# Nanobody mutations against the GntR-family regulator YhcF

The target is the DNA-binding transcriptional regulator YhcF from Bacillota: MIFNDNLPIYIQIMNLIKKRIVIGELKEGDKLPSVRELSTELKVNPNTIQRSYQELEREELVFTQRGMGTFVVENKEIIKDLKKNMASNIVKSFITDMKSLGFNPLEIIELINDSVKEVK

The starting nanobody, numbered sequentially along its chain: QVQLVESGGGLVQAGGSLRLSCAASGSINSINRMGWYRQAPGKQRELVAAINSRGSTLYADSVKGRFTISRDNAKNTVYLQMNSLKPGDTAVYYCNLVQFSDDGRYEYWGQGTQVTVSS

All structures and changes in binding described here are computed predictions, not laboratory measurements.

## N52S

N52S, in CDR2, leaves predicted affinity about the same, and the starting design remains the current lead. Serine touches the target's Glu60 and Phe63, as asparagine does. Nearby, binder Ser53 loses a hydrogen bond to Glu60 and Ser56 leaves target Val73, while binder Arg54 gains a backbone hydrogen bond to Glu60. These shifts may offset each other.

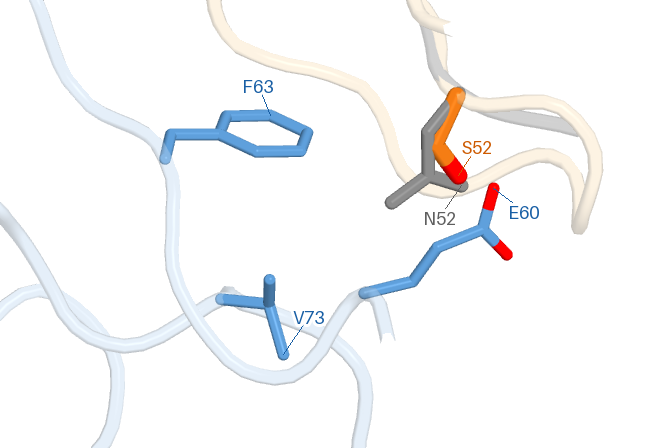
N52S near target Glu60, Phe63 and Val73, with the old side chain gray, the new one orange and target residues blue. Throughout, dashed lines are the polar contacts of just the one model drawn; the text counts only contacts that most of the models share.

## S53P

With S53P in CDR2, predicted affinity falls sharply and no reliable binding pose emerges. Ser53 hydrogen-bonds to target Glu60 through both backbone and side chain. Proline has neither an amide hydrogen nor a hydroxyl, so it probably cannot hold that carboxylate.

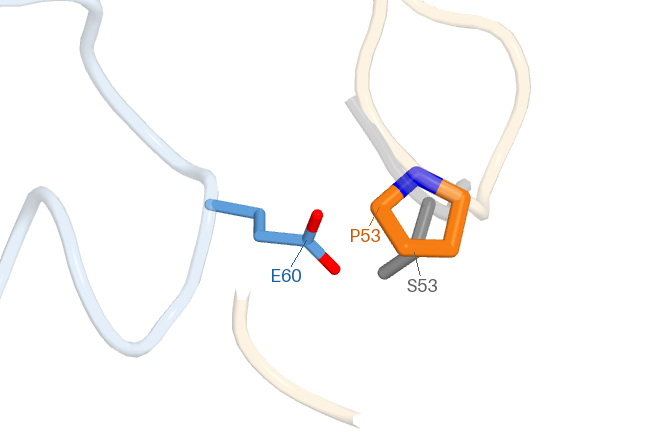
S53P overlaid on the earlier pose, beside target Glu60.

## F100Y

F100Y, in CDR3, brings a steep fall in predicted affinity. Phe100 lies against the target's helical Gln54, Glu57 and Arg58, but the mutant cannot be placed with confidence. The added hydroxyl may fit poorly there, though without a pose this is conjecture.

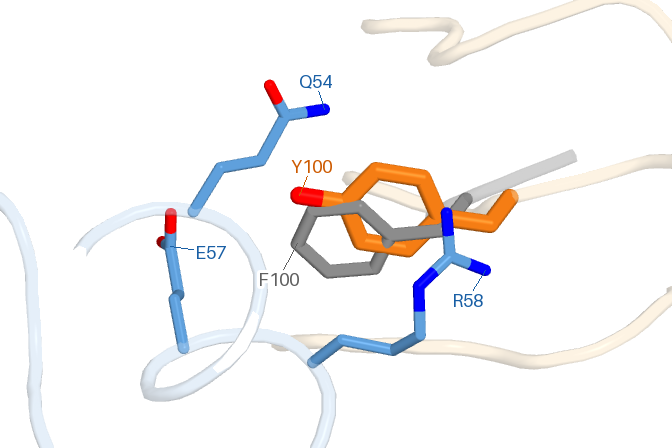
F100Y overlaid on the earlier pose, with target Gln54, Glu57 and Arg58.

## I31Q and F100N

Together, I31Q in CDR1 and F100N in CDR3 hardly change predicted affinity, and neither is kept. Ile31 rests on target Glu60 and Phe100 on the helix, whereas neither replacement makes a consistent contact. The nanobody docks differently, so the result does not show that these hydrophobic residues are dispensable in the original pose.

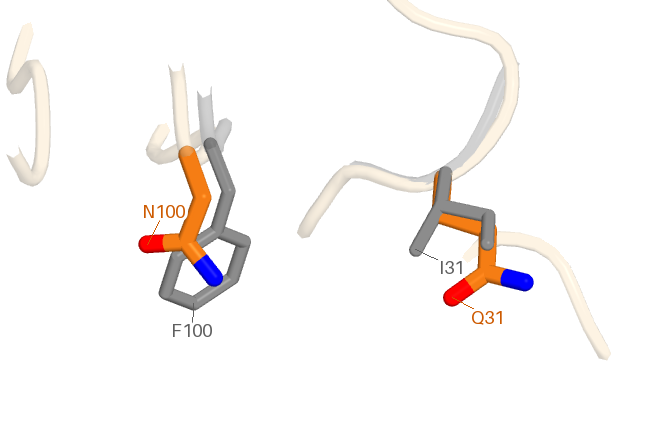
I31Q and F100N with the old binder overlaid on the new pose, and no target residue near enough to draw.

## R54H

Predicted affinity holds steady with R54H in CDR2, so arginine stays. Histidine keeps arginine's contacts with target Glu60 and Ile78 and adds a hydrogen bond to Glu60. A shorter polar side chain appears to serve equally well.

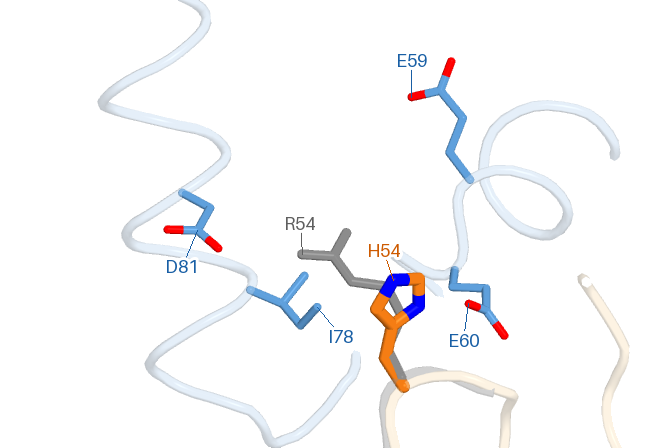
R54H among target Glu59, Glu60, Ile78 and Asp81.

## S56M

S56M, also in CDR2, makes predicted affinity fall heavily and leaves no dependable pose. Ser56 sits against target Phe63 and Val73 and hydrogen-bonds to Asn75. Methionine might seem suited to the hydrophobic neighbors, but it is probably too large for the space.

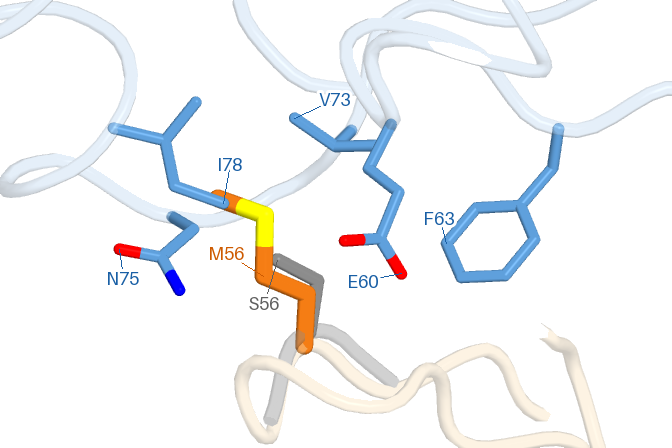
S56M overlaid on the earlier pose, with target Glu60, Phe63, Val73, Asn75 and Ile78.

## A50V

Predicted affinity rises with A50V in CDR2, and this mutant becomes the current lead. Both residues touch Phe63, on a target strand. Valine's extra methyl groups likely cover the aromatic ring more fully, improving an existing hydrophobic contact.

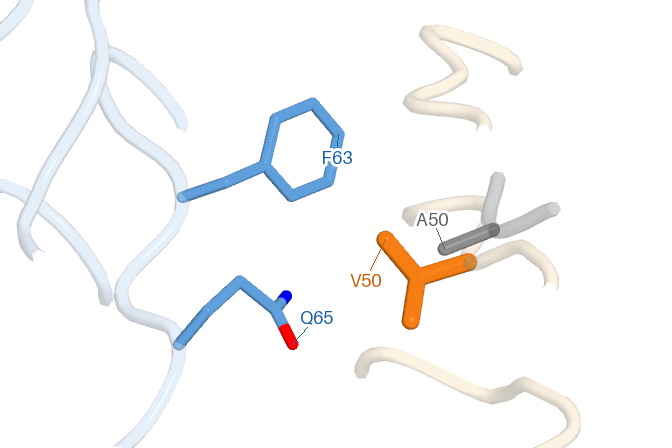
A50V beside target Phe63 and Gln65.

## R33H

On the Val50 lead, R33H in CDR1 makes predicted affinity fall, and it is set aside. Arg33 forms a salt bridge with target Glu57, touches Phe63 and hydrogen-bonds to the Thr64 backbone. Histidine contacts Glu57 and Phe63, but exchanges the salt bridge for a hydrogen bond and misses Thr64.

Elsewhere, binder Ser56 leaves Phe63 and settles against target Asn75, binder Leu58 meets target Phe71, and framework Lys64 pairs with target Glu74. With gains and losses mixed, the contacts single out no cause.

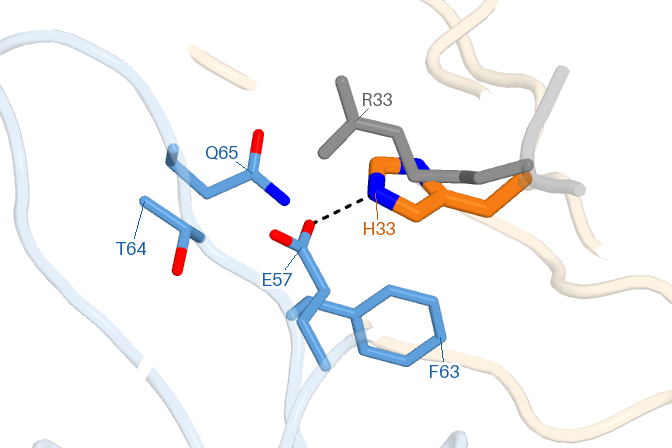
R33H with target Glu57, Phe63, Thr64 and Gln65.

## S53E

S53E causes a large fall in predicted affinity, with no trustworthy pose. It replaces the CDR2 hydroxyl that bonds to target Glu60 with a longer, negatively charged group, which likely repels that residue. Like proline, glutamate lacks serine's small side-chain donor.

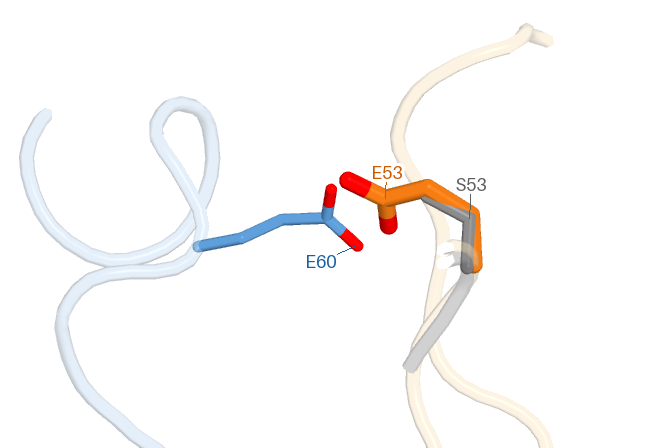
S53E overlaid on the earlier pose, next to target Glu60.

## S56G

With S56G, predicted affinity rises, and the current lead now carries Val50 and Gly56. Serine's contact with target Phe63 and hydrogen bond to Asn75 give way to a glycine that only grazes Phe63, Val73, Glu74, Asn75 and Ile78.

The gains appear around it. Binder Asn52 and Arg54 hydrogen-bond to the backbones of target Glu60 and Glu59, respectively, and the binder's Gly55 backbone bonds to Asn75. Removing the side chain probably lets CDR2 settle closer, consistent with the methionine result.

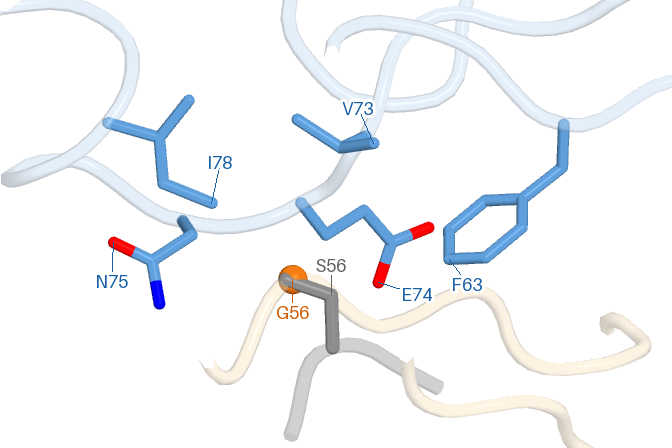
S56G near target Phe63, Val73, Glu74, Asn75 and Ile78.

## R33D

R33D has little effect on predicted affinity and is not carried forward. Aspartate still touches target Phe63, but loses arginine's Glu57 salt bridge and Thr64 backbone bond, and puts negative charge near Glu57 and Glu60. The contacts do not explain this tolerance, which suggests that a salt bridge from this CDR1 position is not essential.

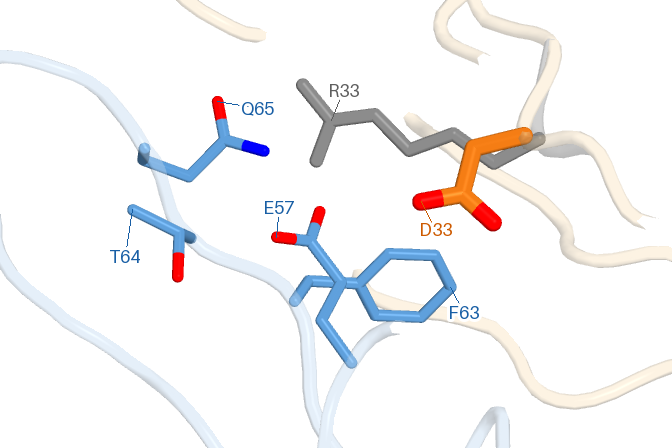
R33D with target Glu57, Phe63, Thr64 and Gln65.

## R54L

Predicted affinity falls with R54L, so the current lead stands. Leucine keeps the contacts with target Glu60 and Ile78 but loses arginine's hydrogen bond to the Glu59 backbone. Since histidine is tolerated, this acidic neighborhood may simply prefer a polar side chain to a hydrocarbon.

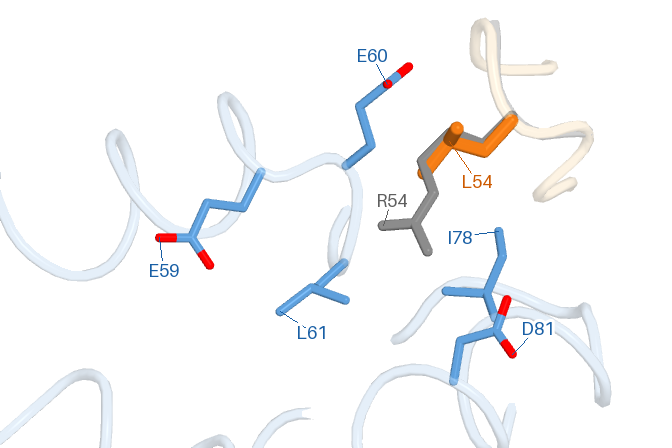
R54L among target Glu59, Glu60, Leu61, Ile78 and Asp81.

## R33H and T57H

Combining R33H in CDR1 with T57H in CDR2 makes predicted affinity rise, and both join the current lead. His33 again touches target Glu57 and Phe63, with a hydrogen bond to Glu57 replacing the salt bridge and no bond to Thr64. His57 preserves threonine's hydrogen bonds to the target's Glu74 backbone and also lies against that residue.

It is tempting to credit His57, since R33H alone lowers predicted affinity. However, that earlier mutant lacks Gly56, and T57H is never tested alone, so the gain belongs to the pair.

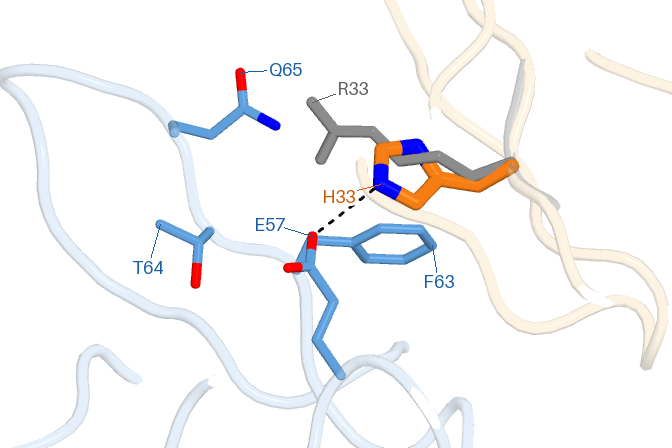
The R33H site of the double mutant, with target Glu57, Phe63, Thr64 and Gln65.

## R54K

R54K leaves predicted affinity essentially level, and Arg54 is retained. In the current lead, arginine rests against target Glu60 and Ile78 without the Glu59 bond, and lysine does the same. Its positive charge fits the apparent preference for polar groups here.

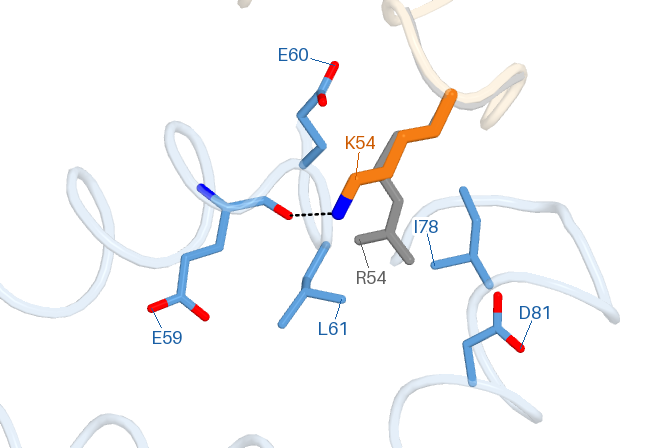
R54K among target Glu59, Glu60, Leu61, Ile78 and Asp81.

## F100D

With F100D, predicted affinity falls a long way. The CDR3 ring that covers target Glu57 and Arg58 gives way to a salt bridge with Arg58. Binder Asn32 gains a hydrogen bond to the Glu57 backbone, but Ile31 leaves target Glu60 and His33 loses its bond to Glu57. In this pose, an ion pair seems a poor substitute for phenylalanine's nonpolar surface.

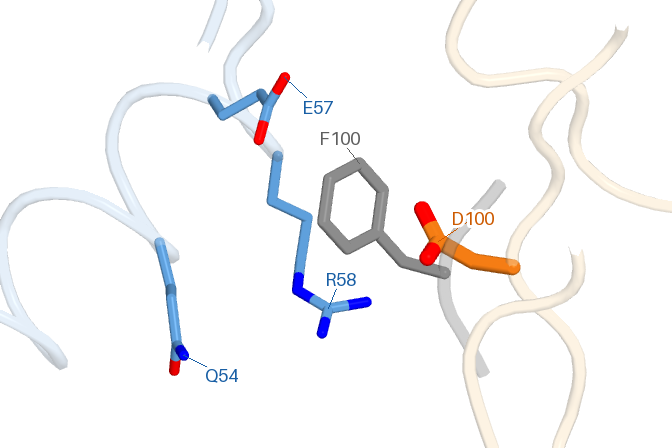
F100D beside target Gln54, Glu57 and Arg58.

## S101Q

Predicted affinity is much the same with S101Q in CDR3, and serine stays. Ser101 only brushes target Arg58, while Gln101 bonds to it through its own backbone. The longer side chain appears to add little at this edge of the interface.

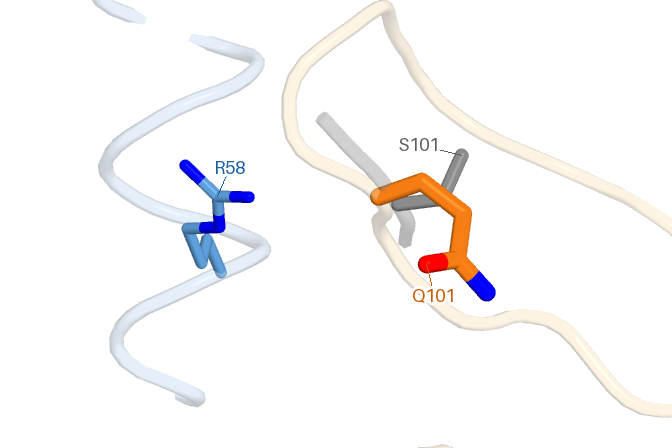
S101Q next to target Arg58.

## G56R

G56R produces a marked fall in predicted affinity and is dropped. Where glycine makes only glancing contact, arginine hydrogen-bonds to the target's Glu60 backbone, presses against Val73 and Asn75, and forms a salt bridge with Asp81. Binder Leu58 also reaches target Glu74.

Yet binder Gly55 loses its backbone bond to Asn75, and Arg54 leaves target Ile78. As with methionine, bulk here probably disturbs the seating of CDR2, despite the attractive new contacts.

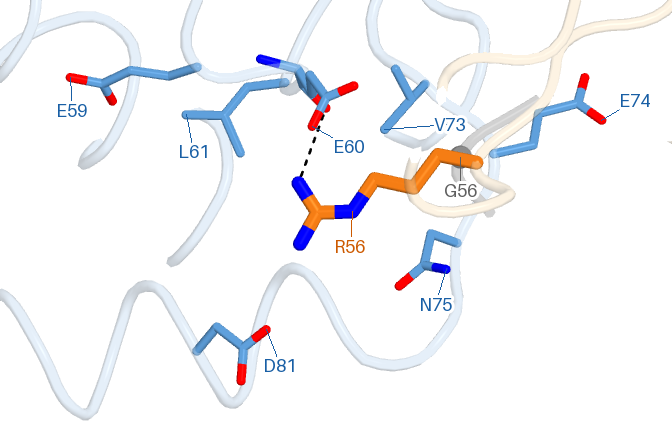
G56R with target Glu59, Glu60, Leu61, Val73, Glu74, Asn75 and Asp81.

## The final design

The best design carries R33H, A50V, S56G and T57H. Its predicted affinity is far above the starting design's, and its interface is modelled with confidence.

Final sequence: QVQLVESGGGLVQAGGSLRLSCAASGSINSINHMGWYRQAPGKQRELVAVINSRGGHLYADSVKGRFTISRDNAKNTVYLQMNSLKPGDTAVYYCNLVQFSDDGRYEYWGQGTQVTVSS

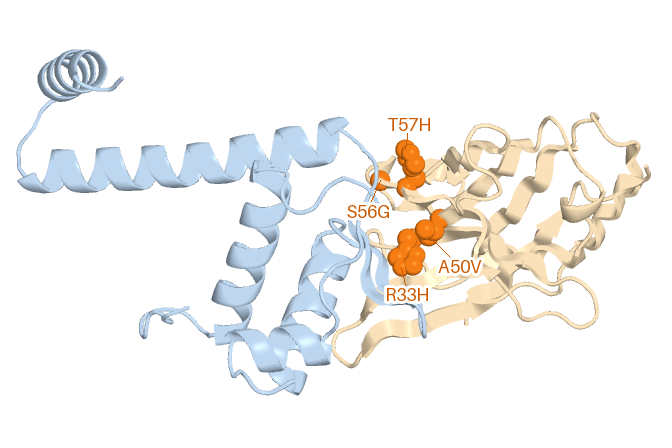
The final complex, with the target pale blue, the binder pale orange and the side chains that differ from the start as orange spheres.

## What this target wants from a binder

The predictions favor a closely fitted CDR2 over the target's Glu60, Phe63 and Glu74–Asn75 loop. On the binder, they favor valine at 50 against Phe63, serine at 53 to hydrogen-bond with Glu60, and glycine at 56, which appears to let the Gly55 backbone reach Asn75. Position 54 accepts arginine, lysine or histidine. In CDR3, phenylalanine at 100 is preferred over target Glu57 and Arg58.

His33, facing target Glu57, and His57, along the target's Glu74 backbone, are favored as a pair alongside Gly56. Other modelled contacts are not tested on their own: binder Ile31 with target Glu60, Tyr37 and Leu47 with Gln65, Leu58 with Phe63 and Phe71, Lys64 with Glu74, and Arg105 with Glu57 and Thr64.

The predictions argue against bulk at 56, proline or glutamate at 53, leucine at 54, and tyrosine or aspartate at 100. They give new salt bridges at 56 and 100 no reward when existing contacts are displaced, so fit appears to matter more here than added charge pairing.